The starting design is a 77-residue minibinder that lays two helices across a loop-rich surface of its target, the mini-circle protein from Actinomycetes.

Starting design: HRERVREQLLSEARSPRAQLRRAGGASLRRLRAYERLFRRIFRKILEAAKKLGDEELMREVEEIREDVMRRIEELEQ

Target: MSSNSTSSPAREWPAPAADDELRLLTDFLTFLRLTAVSKVEGLSFEQASAAPIPTSPVVTALGVLRHLTAVERWWLSIESGGVELPSLWGADADASWLLHDGDTVESVIAEYRAEWELSAKALAGLRPDDRTRGDHQDNGRTVRWVLAHLVQETGRHVGHLDLLRELADGTKGE

Co-folded model of the target and the binder:
């Protein structure tokens, strides 16, 4: 079914009785994606681009979403699906966190959401046992491994967003 | 594909300046962290441009780098 309605749906925990591995992994990823967006929605640009950790200047709410967009592009579209799309990593590992000219809170969120659709297309027809299809030299990973990695990485960065949001306006919660 | 790589490298080269547009009032410690990060980013971009043999791109990136480093010096004052 096509994703979404004209309103943002309530974020829901994955079903505790879920018995399909691919569905369970993608439902947890979706839960975390929606959490990440909720932590950034409503911030001013000044709040969302603030870097409160002096030694980690790339760690901003917008930086997290840009990085997560690059993570999905690499692991789901390029590696799992073998889709010919440009990497978003850049020449340096930290480049994916940086803001670009013209970025707004809304545009960064929209790009992250658009990446979810590319990810879904890339995963269409794959099974958890399938090997990654990317044209890179290491095809030893499975789709289940990649999805588990995405759940872990997205969750870790949502934890960063929890703290960044609380520092920005006092909002708490998961 | 070479044209796409060129565009990507230029976009990356412009990101440090975009990052600095709200750095007014940043501590010296934070400005030093930006300086170290951006020097590394520009070095990697220039290495990629050199591998492509694209001397025009190298000059464009160097000009951008110089502007960014000037901006950091301004913010340190």
């Amino acid at each position: 079914m096509s994703s979404n309605s004209t309103s943002s749906p309530a974020r829901e925990w994955p079903a505790p009785a879920a018995d399909d591995e691919l569905r369970l992994l993608t439902d947890f990823l979706t839960f975390l994606r929606l959490t990440a967006v909720s932590k950034v929605e409503g911030l001013s640009f000044e709040q969302a681009s603030a870097a409160p950790i002096p030694t980690s200047p790339v760690v901003t709410a917008l930086g997290v979403l840009r990085h997560l967009t690059a993570v999905e592009r690499w692991w789901l579209s390029i590696e799992s699906g073998g889709v010919e799309l440009p990497s978003l990593w850049g020449a340096d590992a930290d480049a994916s966190w940086l803001l670009h000219d013209g970025d707004t809170v809304e545009s960064v969120i929209a790009e992250y959401r658009a990446e979810w659709e590319l990810s879904a297309k890339a995963l269409a027809g794959l099974r958890p046992d399938d090997r990654t299809r990317g044209d890179h030299q290491d095809n030893g990973r499975t789709v289940r491994w990649v999805l588990a990695h995405l759940v872990q990485e997205t969750g870790r960065h949502v934890g960063h967003l929890d703290l960044l949001r609380e520092l920005a306006d006092g909002t708490k919660g998961e | 594909h070479r044209e796409r790589v060129r565009e990507q490298l230029l976009s990356e080269a412009r990101s440090p300046r975009a990052q600095l547009r709200r750095a007014g009032g940043a501590s010296l410690r934070r400005l030093r962290a930006y300086e170290r990060l951006f020097r590394r980013i520009f070095r990697k971009i220039l290495e990629a441009a050199k591998k492509l043999g694209d001397e025009e791109l190298m000059r464009e990136v160097e000009e951008i780098r110089e502007d960014v480093m000037r901006r950091i010096e301004e913010l340190e004052q």

The binder's first helix follows the target from P86 to D101. Its second helix meets the target loop from A51 to P57, then presents basic side chains to the target's D92 and D94. All structures here are predicted, and every statement about binding is computed from them rather than measured.

The binder's R40, on the second helix, forms salt bridges with the target's D92 and D94. What does R40D do?

Predicted affinity falls, and the starting design remains the incumbent, the best so far. D40 has no stable target contact, probably because an acid is repelled by the aspartates that held the arginine.

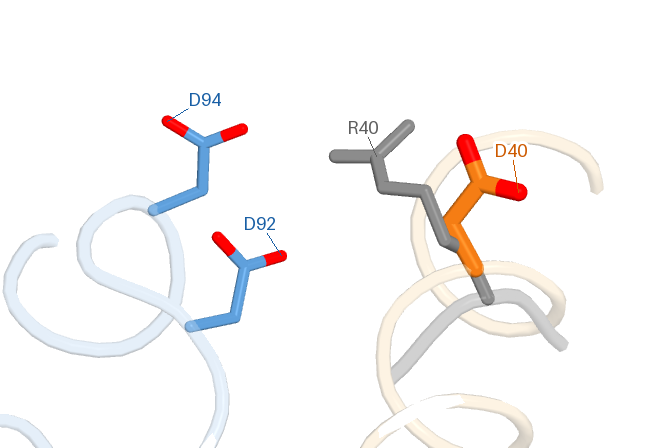
R40D is shown beside D92 and D94, with the old side chain gray, the new one orange and target residues blue. Only one of the repeated predictions is pictured each time, with dashes for its possible hydrogen bonds; only those that persist from model to model count as bonds in the text.

Earlier on that helix, R30 hydrogen-bonds to the backbone of the target's A51. How does R30Q fare?

The modelled interface improves greatly, and the substitution is kept. Q30 retains the hydrogen bond and also rests against the target's P54 and P57. A shorter, neutral amide seems to fit this proline-lined loop well enough to outweigh contacts lost elsewhere.

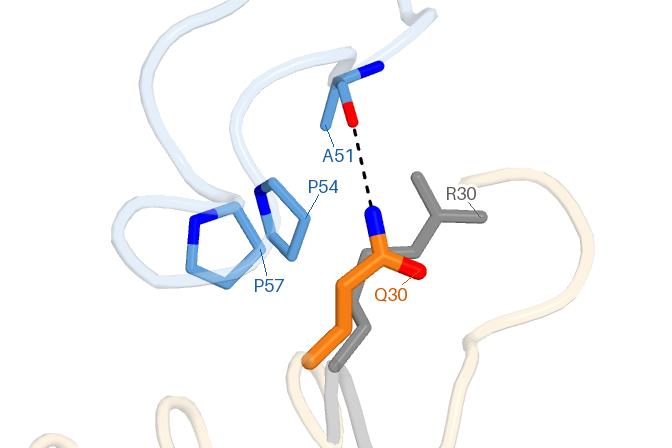
R30Q with the target's A51, P54 and P57.

On the first helix, Q8 hydrogen-bonds to the target's S87 backbone. Does Q8E matter?

Predicted binding is essentially unchanged, so the incumbent stays. E8 loses the bond and only grazes the target's P86, which suggests that the bond contributes little in this setting.

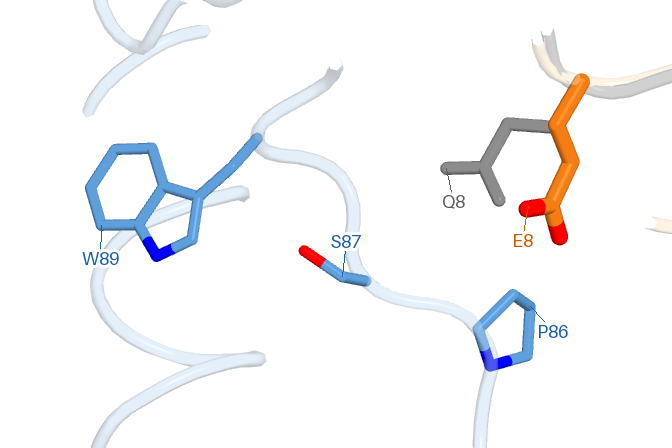
Q8E with the target's P86, S87 and W89.

The binder's P16 lies against the target's L98. What follows from P16L in the first helix?

Predicted affinity decreases sharply. Leucine still reaches L98, but the binder's Q30, F38 and I41 lose contact with the target's P57, L98 and A95, respectively. Proline may set a local shape that lets both helices seat together.

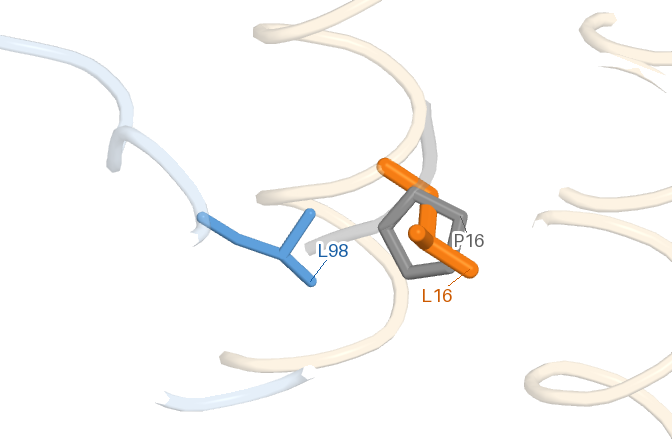
P16L with the target's L98.

In the incumbent, K44 on the second helix touches the target's A91 and D92. What is the effect of K44W?

The modelled interface deteriorates markedly. Tryptophan keeps only the A91 contact, and the binder's E12 loses its hydrogen bond to that residue. Removing a positive charge near D92 is a plausible cause.

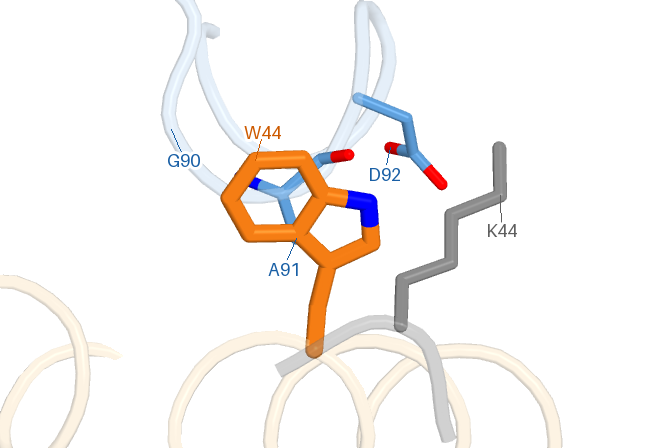
K44W with the target's G90, A91 and D92.

And if K44L puts an aliphatic side chain where lysine meets A91 and D92?

Predicted binding is again much reduced. Leucine touches both target residues, although the binder's I41 parts from D92. Contact alone apparently cannot replace lysine's charge.

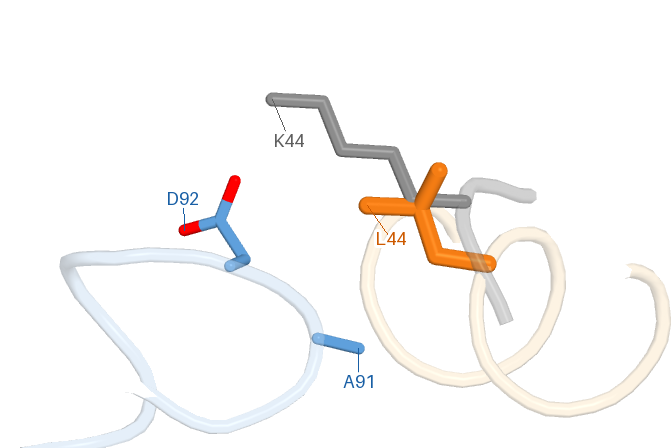
K44L with the target's A91 and D92.

The binder's Q30 bonds to the target's A51 backbone and nestles against P54 and P57. Where does Q30D lead?

This step brings a steep fall in predicted affinity. D30 merely brushes P54, and the hydrogen bond is gone. Aspartate is shorter and lacks the side-chain donor that glutamine and arginine share, which likely explains the loss.

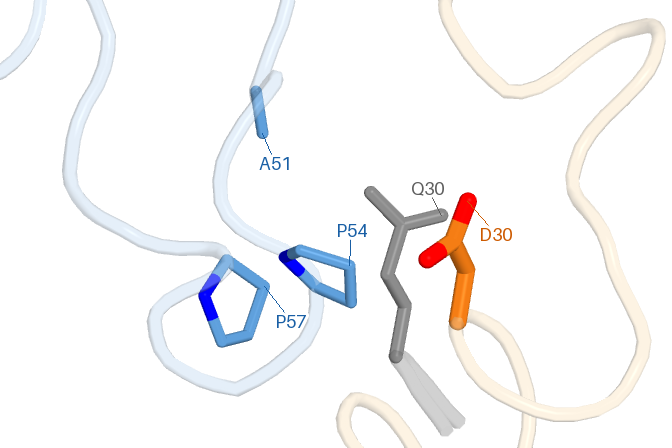
Q30D with the target's A51, P54 and P57.

A18, on the first helix, contacts the target's H100. How does the design respond to A18P?

The modelled interface deteriorates severely. P18 touches the target's L99 and H100, but the binder's P16 comes away from L98, and Q30 from P57. A further proline so near P16 may distort the helix.

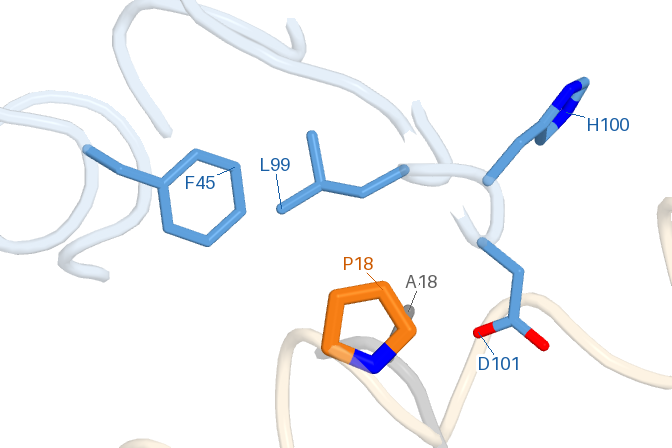
A18P with the target's F45, L99, H100 and D101, the old binder overlaid on the new pose.

The binder's K44 still sits against the target's A91 and D92. What about K44Y, which offers a ring with a hydroxyl group?

Predicted affinity falls a long way. Tyrosine holds A91 but not D92. Tryptophan, leucine and tyrosine differ in shape yet all lack charge, supporting the inference that this acidic patch favors a cation.

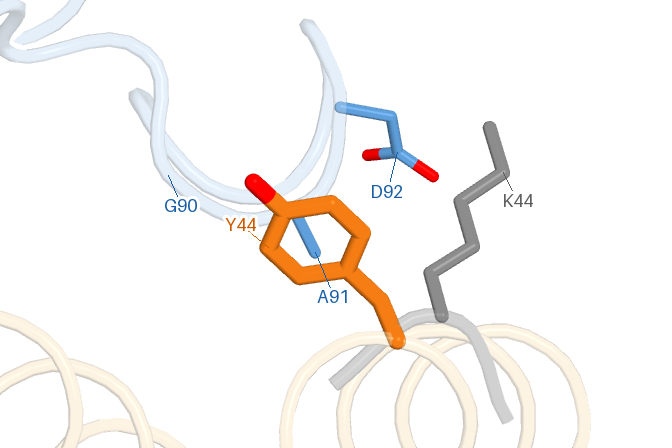
K44Y with the target's G90, A91 and D92.

E12, on the first helix, touches the target's G90 and hydrogen-bonds to the A91 backbone. What does E12Q bring?

Predicted binding stays about level, and the substitution is not kept. Q12 only skims the target's W89, G90 and A91. New contacts elsewhere, from the binder's S15 to H100 and L37 to V58, may compensate.

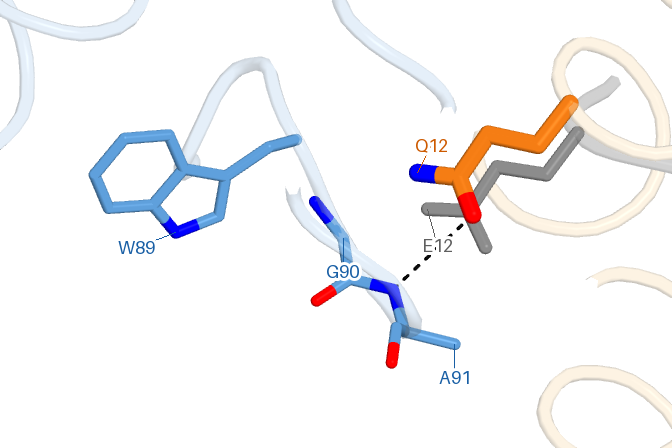
E12Q with the target's W89, G90 and A91.

The binder's Q8 bonds to the target's S87 backbone, while R29 on the second helix touches the target's P54. What happens when Q8E and R29E come together?

Predicted affinity rises, and both join the incumbent. E8 lies against P86 and S87, bonding to the serine's backbone and side chain, while E29 reaches P54 and T55. Since Q8E alone makes little difference, the gain could come from R29E or from the combination.

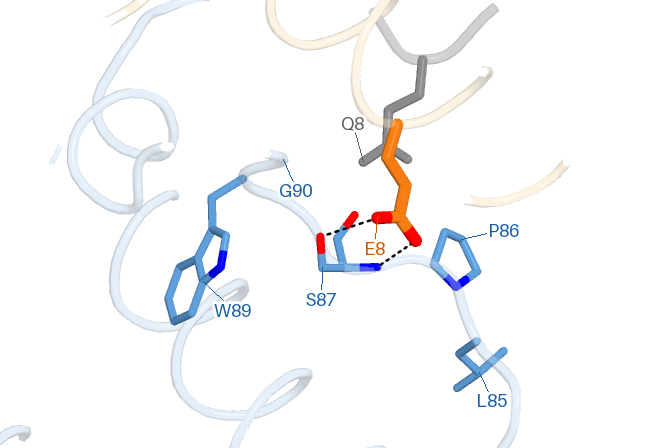
Q8E with the target's L85, P86, S87, W89 and G90.

The binder's E12 now contacts the target's W89, G90, A91 and A95, and bonds to the backbone of A91 and D92. How does E12V compare?

Predicted binding is improved, and V12 is carried forward. Valine touches only W89, while the binder's E8 and L9 settle against G90. A compact nonpolar group beside tryptophan may be worth more than hydrogen bonds that require stripping water from a carboxylate.

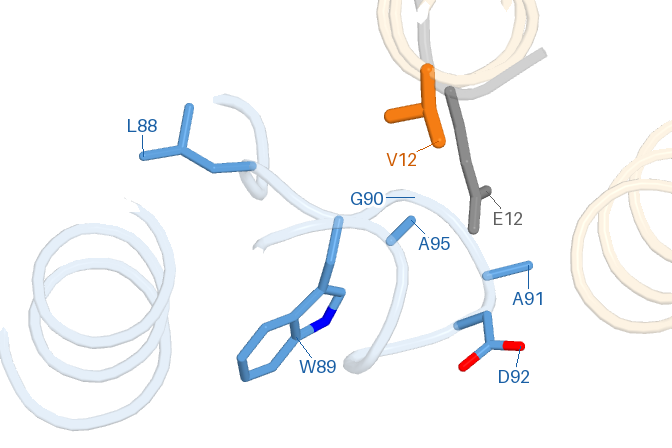
E12V with the target's L88, W89, G90, A91, D92 and A95.

A33, on the second helix, fits against the target's T55 and P57. What comes of A33G?

Predicted affinity decreases, so alanine stays. Glycine makes only a faint contact with P57. Losing the methyl group probably costs packing and may loosen the helix.

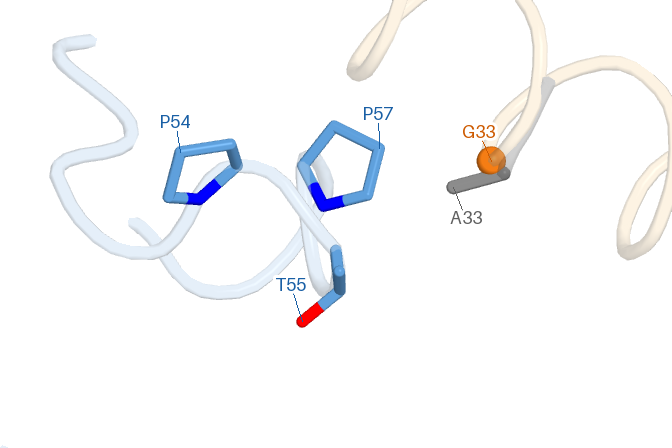
A33G with the target's P54, T55 and P57.

S15, on the first helix, rests on the target's L98. Does S15A shift the prediction?

Predicted affinity holds roughly steady, and the incumbent keeps serine. Alanine touches the target's L98 and H100, so the hydroxyl appears dispensable.

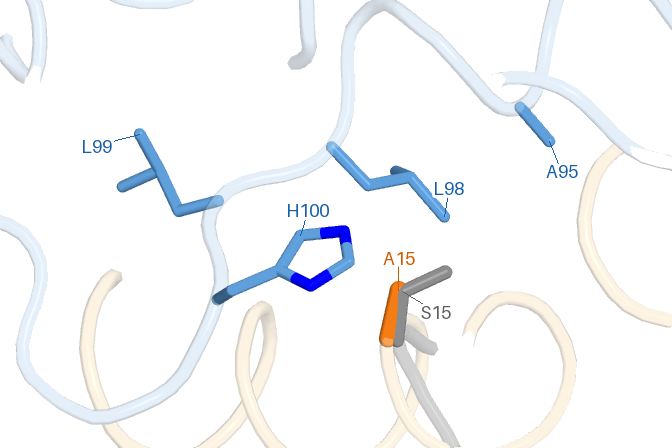
S15A with the target's A95, L98, L99 and H100.

H1, in the binder's N-terminal loop, has no lasting contact with the target. What does H1S do?

This step leaves predicted binding about the same and is not retained. Serine makes no lasting contact either, as expected away from the interface.

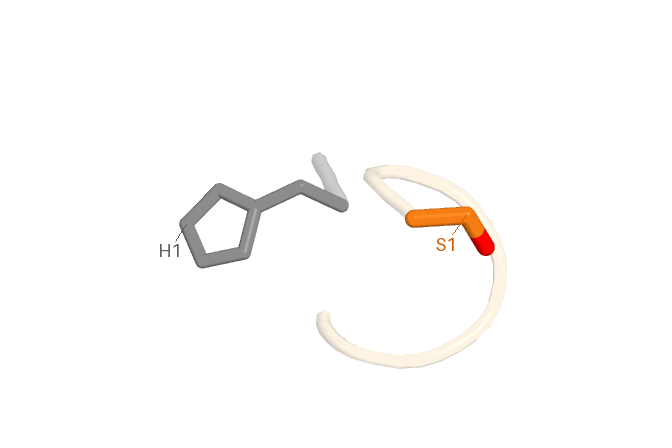
H1S, with no target residue near enough to draw.

The best design overall carries Q8E, E12V, R29E and R30Q. Its interface is modelled with confidence, and its predicted binding is greatly improved over the start.

Final design: HRERVREELLSVARSPRAQLRRAGGASLEQLRAYERLFRRIFRKILEAAKKLGDEELMREVEEIREDVMRRIEELEQ

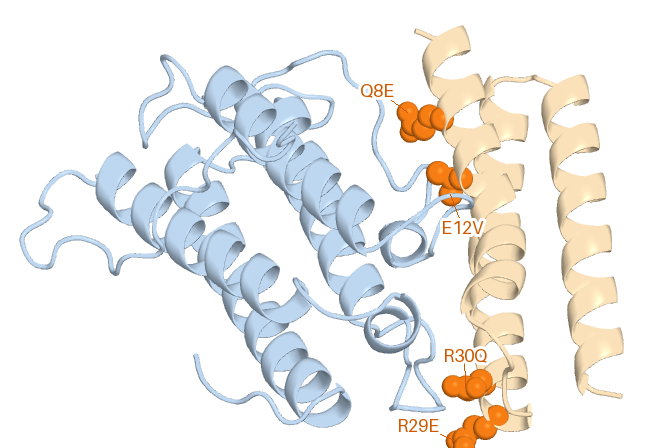
The whole final complex, with the target pale blue, the binder pale orange and side chains that differ from the start as orange spheres.

The predictions favor a binder that engages the target's loops with both helices. On the second helix, they prefer glutamine at 30, bonding to the target's A51 backbone beside P54 and P57, and alanine over glycine at 33. They also favor positive side chains at 40 and 44, facing the target's acidic patch at D92 and D94.

On the first helix, they favor proline at 16 against the target's L98 and a small hydrophobe, valine, at 12 against W89. Glutamates at binder positions 8 and 29 are favored as a pair, while 1 and 15 tolerate the small substitutions tried. Predicted binding is best preserved by avoiding aspartate at 30 or 40, uncharged hydrophobic or aromatic residues at 44, leucine at 16, proline at 18 and glycine at 33.